# A minibinder against the Chryseobacterium CdiI immunity protein domain-containing protein

Target: MSFEKDFPRLVQFFGAYFPDADFEDLTDEEIVSEYVSKHKKYDNYQKIIQLIKDIEKLINNIDYYWEEVGDEANRYFENSQDALKWLNMIKKELEK

Starting binder: SINVDVSLYSEEEQELIADFLLQEIKFFFRQWRKVKRKASPGDKELQEELEILKSIVKTNREIYRKFTDGKLVNQ

Structure prediction before any mutation:
Amino acid sequence: MSFEKDFPRLVQFFGAYFPDADFEDLTDEEIVSEYVSKHKKYDNYQKIIQLIKDIEKLINNIDYYWEEVGDEANRYFENSQDALKWLNMIKKELEK
Amino acid sequence: SINVDVSLYSEEEQELIADFLLQEIKFFFRQWRKVKRKASPGDKELQEELEILKSIVKTNREIYRKFTDGKLVNQ
Repeated sequence: MSFEKDFPRLVQFFGAYFPDADFEDLTDEEIVSEYVSKHKKYDNYQKIIQLIKDIEKLINNIDYYWEEVGDEANRYFENSQDALKWLNMIKKELEK
Repeated sequence: SINVDVSLYSEEEQELIADFLLQEIKFFFRQWRKVKRKASPGDKELQEELEILKSIVKTNREIYRKFTDGKLVNQ
């Protein structure tokens, strides 16, 4: 199964926005919070809603995808539960 | 700031350009991470390389966002 084919919007989200955590010494929570603030400013609520739905689908299948999630996000996860905790944090931030 | 008129491109061209820019962002960020792991703060050559790679990523992302943030560019 290809993560990029199954979750193309998450690949775009992780690839385009999460490098700033590394560049600017920001937390992943801060990256997601800035994404939400910017897209609400531009009235792009549908993108936020779709990301939440994609994350919910991914969480339901995390045992199959957790290594690819780490590769795409450039984050180290020790196991699927570690990735699950990370994804739940992102979902919580997107829902604010 | 980069001034790009997205409307000069067909929808198909816009999708191809966005996909290309995303691949560039991913590739150069991964290179940045590889260099970052090796670079000590005192290594001026590697620190310069980090700034170049960071600049490439940020420039591609700025253009990418003009193609993507105001609309859906993929399914």

All structures and binding outcomes here were computed, with no measurements behind them.

## The two binder helices

Step 1 made K to Y at position 26 and R to Y at position 30. These helix 1 residues had formed a salt bridge to target E72 and a hydrogen bond to the target's D71 backbone, respectively. My read of the prediction was a probable loss in affinity. No reliable pose emerged; perhaps this acidic patch needed the positive charges.

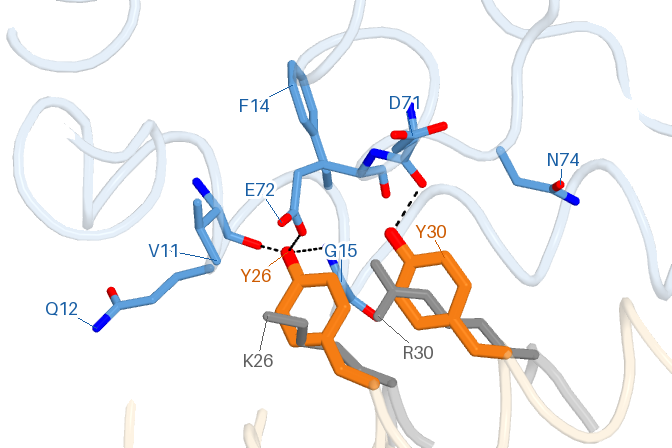
K to Y at position 26 and R to Y at position 30 near target D71 and E72, with old side chains gray, new ones orange and target residues blue. The close-ups each come from a single predicted structure, whose polar contacts are dashed; some don't hold up in repeat predictions, and the text doesn't count them.

Step 2 changed R to I at position 61, in helix 2, where arginine had touched target A16 and paired with D20. The predicted change in binding was a large increase. Isoleucine lay against target A16 and P19, while binder R65 took over the D20 salt bridge. A nonpolar side chain probably suited that small hydrophobic patch better. This became the baseline.

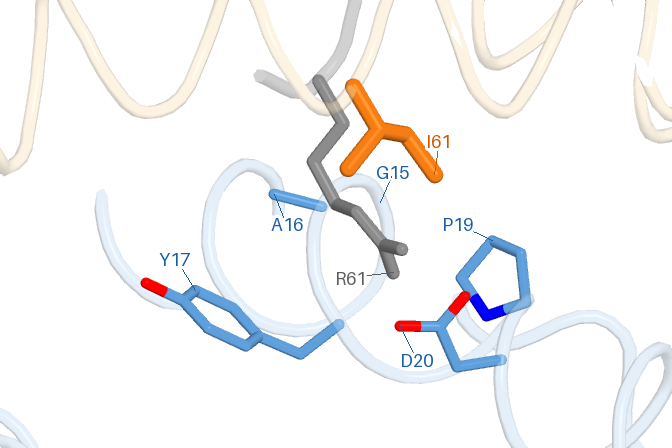
R to I at position 61, beside target A16, P19 and D20.

Step 3 combined R to Y at position 30, which had bonded to target D71, with W to H at position 32, which had covered target D22 and F23. With both in place, the binder was predicted to fall far below the baseline. Y30 found no stable partner and the smaller H32 kept only F23; either loss could have mattered.

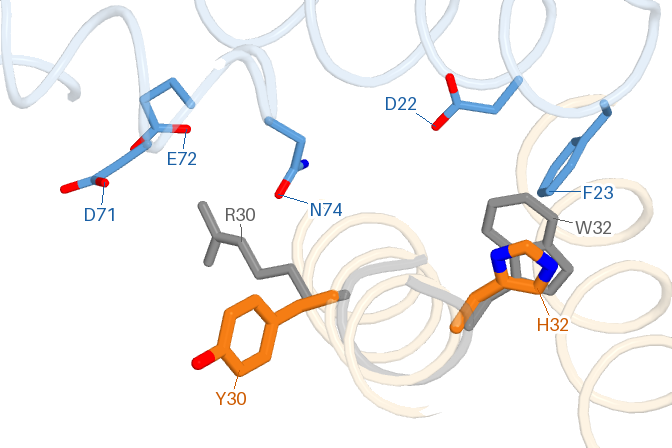
R to Y at position 30 and W to H at position 32, with target D22, F23 and D71.

Step 4 made F to Q at position 29, K to L at position 54 and D to E at position 69. On the target, F29 had touched P19, D22, F23 and N74; K54, F23; and D69, Y17, K38 and K47. The set appeared very detrimental to modelled binding. Q29 hydrogen-bonded to D22 but lost N74, L54 kept F23, and E69 lost K47. I suspected the missing aromatic ring, though it was not tested alone.

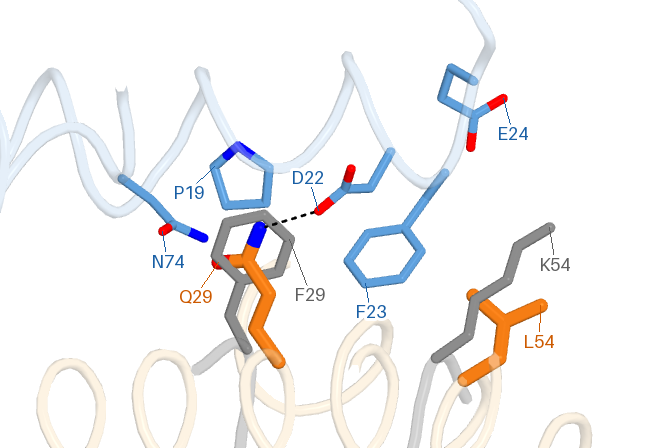
F to Q at position 29 and K to L at position 54, around target P19, D22 and F23.

Step 5 made K to R at position 26, F to I at position 29 and D to A at position 69. K26 had paired with target E4 and E72; the others had the contacts just described. I read the prediction as a large loss in affinity. The binder could not be placed reliably, leaving the cause open.

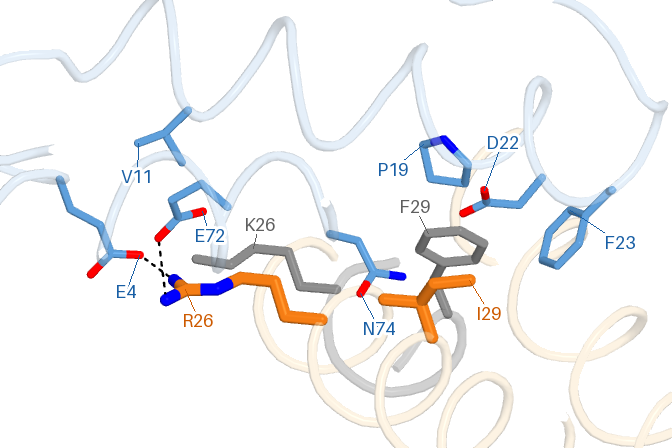
K to R at position 26 and F to I at position 29, with target E4, F23 and E72.

## The binder's C-terminal tail

Step 6 changed Q to L at position 75, which had made no lasting target contact. Computed binding decreased. Leucine found no partner either, and although binder L72 left target N44, the contacts offered no clear explanation.

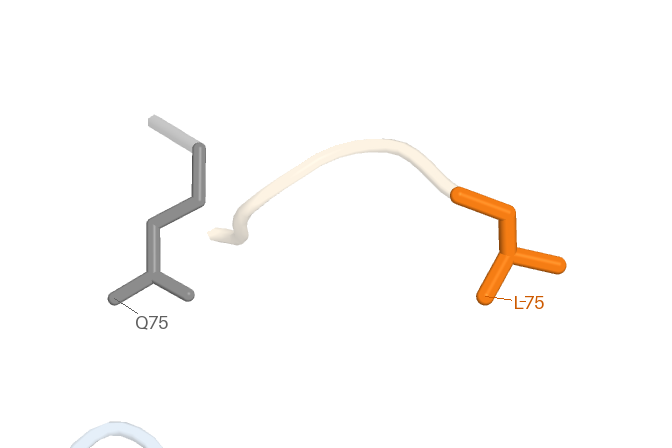
Q to L at position 75, with the old binder overlaid on the new pose and no target residue near enough to draw.

Step 7 made R to G at position 30, L to V at position 72 and Q to Y at position 75. R30 had bonded to target D71, L72 had touched target N44, and Q75 had been free. So mutated, the binder was expected to underperform the baseline. None of the replacements held onto the target, and glycine may also have loosened helix 1.

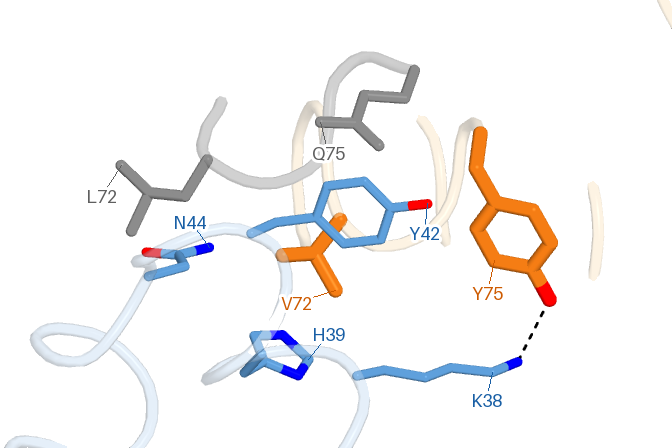
L to V at position 72 and Q to Y at position 75 near target Y42 and N44, with the old binder overlaid on the new pose.

## The central patch and the tail

Step 8 made K to I at position 26, V to I at position 57 and I to K at position 61. Their target partners had been E4 and E72, F23, and A16 and P19, respectively. The combination appeared harmful to predicted binding. The pose shifted: I26 met target Q12 and G15, I57 added P19, and K61 bonded to D20 and the A16 backbone. Binder F29 lost target D22 and F23, so disrupted central packing was a plausible cause.

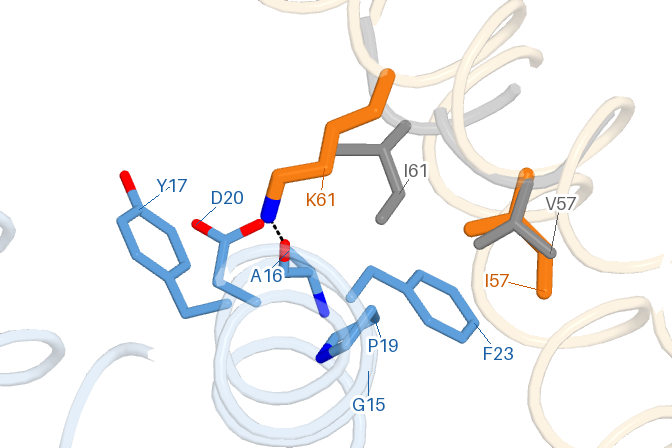
V to I at position 57 and I to K at position 61, with target A16, P19, D20 and F23.

Step 9 made F to V at position 29, R to V at position 30 and I to Q at position 61. F29 and I61 had shared target P19, and R30 had held target D71. My reading was a steep drop in predicted affinity. V29 kept only target P19 and F23, V30 disengaged, and Q61 hydrogen-bonded to target A16 and D20. Those bonds apparently could not replace the lost contacts.

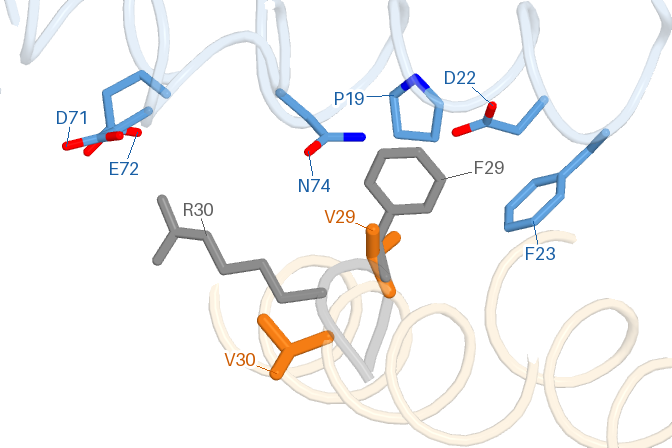
F to V at position 29 and R to V at position 30, with target P19, F23 and D71.

Step 10 changed V to K at position 73, a tail residue that had rested on target Y42. Predicted binding was essentially unchanged. Lysine made no persistent contact, suggesting that Y42 contributed little. The baseline kept valine.

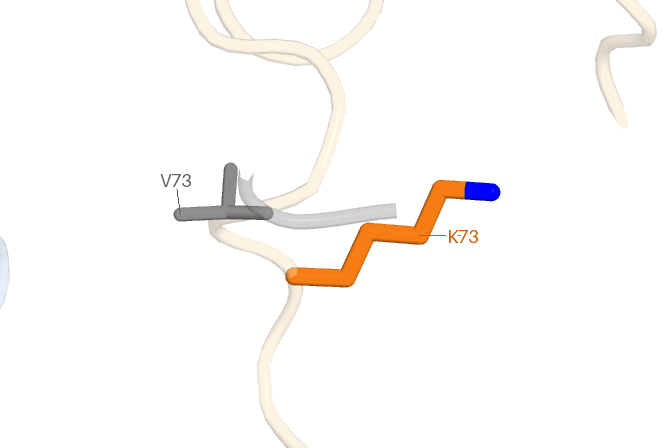
V to K at position 73, with the old binder overlaid on the new pose and no target residue within drawing range.

## Around target A16, Y17 and D71

Step 11 made R to K at position 30 and R to F at position 65. R30 had bonded to target D71; R65 had engaged target A16, Y17 and D20, close to the like-charged K38. With this pair, the binder was predicted to outbind the baseline. K30 kept the backbone bond and added one to target N74, while F65 lay against A16 and Y17. The extra bond, aromatic packing or reduced repulsion could have helped. Both mutations were carried forward.

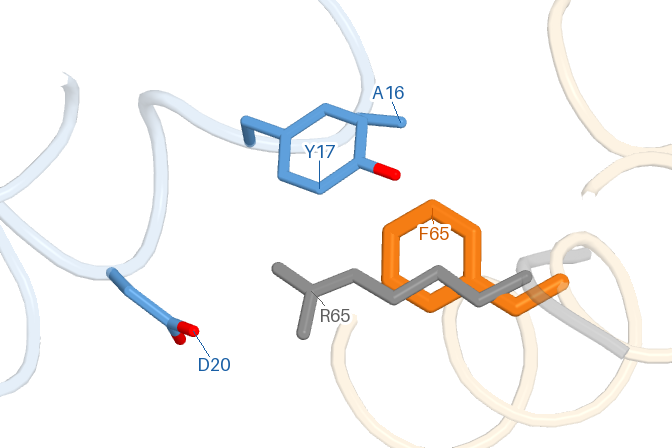
R to F at position 65, beside target A16, Y17 and D20.

Step 12 made I to M at position 25, which had grazed target G15, and L to A at position 72, which had leaned on target K47. The pair appeared detrimental to computed binding. M25 reached target A16, but A72 lost contact, and binder L22 traded target Q12 and G15 for V11. Either the shorter tail residue or the rearranged packing may have been responsible.

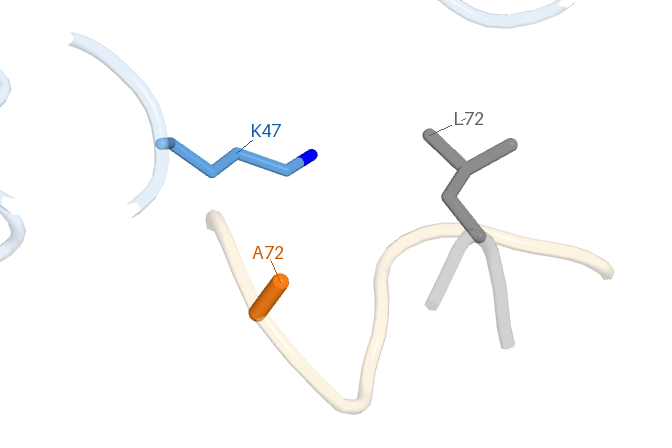
L to A at position 72 near target K47, with the old binder overlaid on the new pose.

Step 13 made V to M at position 57, K to Q at position 58 and F to Y at position 65. The first two had touched target F23, K58 also pairing with E24, while F65 had covered target A16 and Y17. I took the prediction as a large affinity loss. M57 added target P19, Q58 lost E24, and Y65 exchanged A16 for target K38. Helix 1 also lost polar contacts, so added bulk may have unsettled the fit.

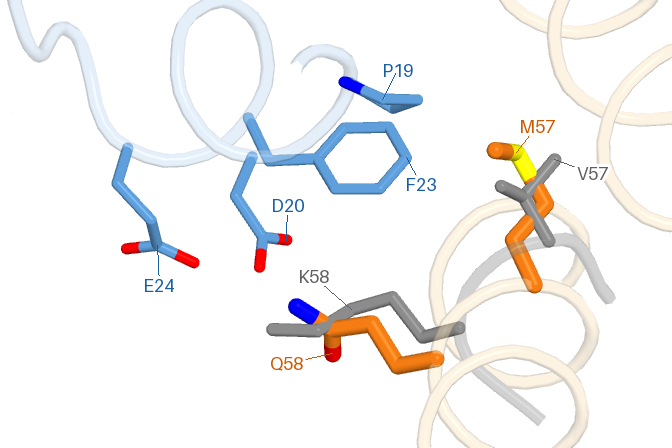
V to M at position 57 and K to Q at position 58, with target P19, F23 and E24.

Step 14 made I to N at position 25, V to I at position 57 and F to V at position 65. Their target neighbours had been G15, F23, and A16 and Y17, respectively. The modelled change in binding was a large decrease. N25 had no regular partner, I57 kept F23, and V65 only brushed A16, probably being too short to reach Y17. Binder K30 also lost both hydrogen bonds.

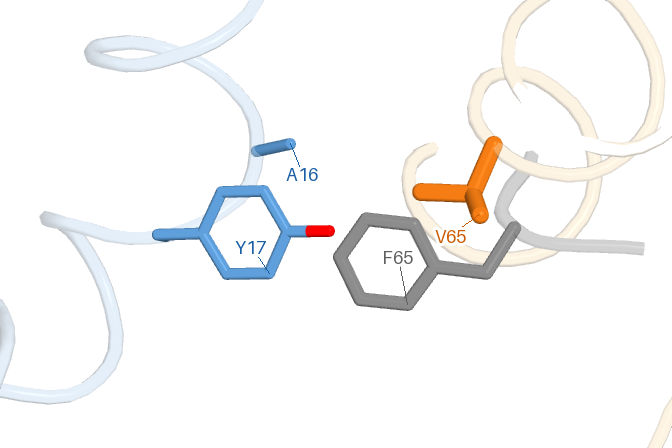
F to V at position 65, beside target A16 and Y17.

## Around target F23 and N74

Step 15 made R to T at position 33, K to N at position 58 and Y to F at position 64. On the target, R33 had engaged D22 and N74; K58, F23 and E24; and Y64, Q12 and A16. With these in place, the binder was expected to outbind the baseline. T33 hydrogen-bonded to N74, N58 kept F23, and F64 kept both partners. Binder K26 and K30 settled against target D71, which may have contributed. All three mutations were retained.

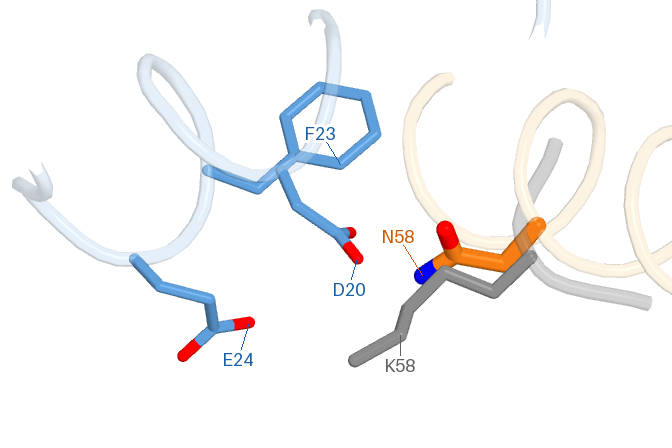
K to N at position 58, with target D20, F23 and E24.

Step 16 reversed one of them, N to K at position 58, where asparagine had touched target F23. This appeared inconsequential for predicted binding. Lysine restored the salt bridge to target E24, which therefore seemed dispensable; the preceding gain more likely came from position 33, 64 or both. N58 stayed.

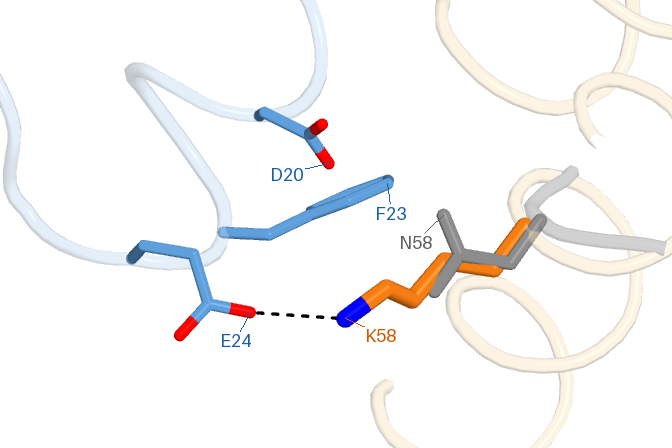
N to K at position 58, with target D20, F23 and E24.

Step 17 made I to W at position 25, which had skimmed target G15, and K to H at position 54, which had engaged target F23 and E24. My read was a large loss in predicted affinity. There was no trustworthy pose, so crowding by tryptophan remained a guess.

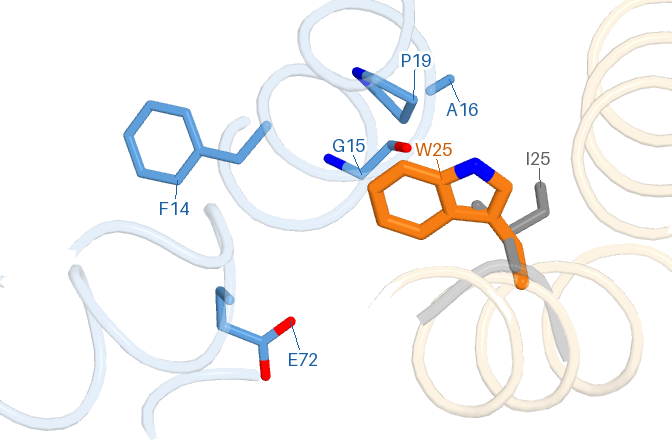
I to W at position 25 near target G15, A16 and P19, with the variant overlaid on the earlier pose.

## The whole interface

The best design combined steps 2, 11 and 15 and was predicted to bind far better than the start.

Final binder: SINVDVSLYSEEEQELIADFLLQEIKFFFKQWTKVKRKASPGDKELQEELEILKSIVNTNIEIFFKFTDGKLVNQ

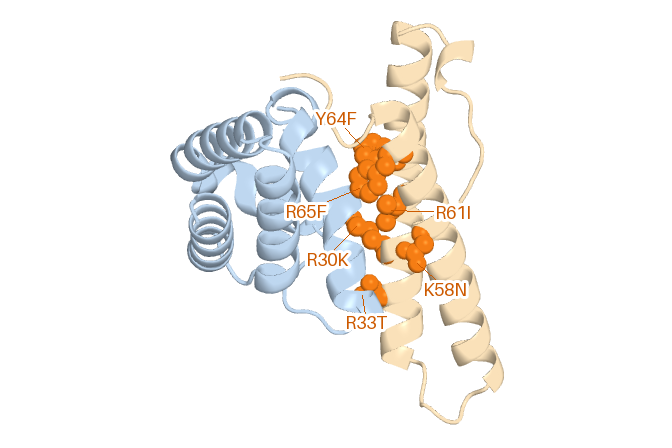
The final complex, with the target pale blue, the binder pale orange and side chains differing from the start as orange spheres.

The predictions favored a nonpolar centre: binder F29, W32 and V57 around target F23, I61 on target A16 and P19, and the rings of F64 and F65 across target Q12, A16 and Y17. At the edge, they favored binder lysines 26 and 30 facing the target's acidic D71 and E72, with small, polar T33 meeting target N74. Binder position 58 accepted either N or K.

They disfavored variants that shrank the aromatics at binder positions 29, 32 or 65, made 61 polar, removed the charge at 26 or 30, or replaced I25 or L72. Most of that evidence came from combined mutations; the clearest single-residue preference was for isoleucine over arginine at position 61.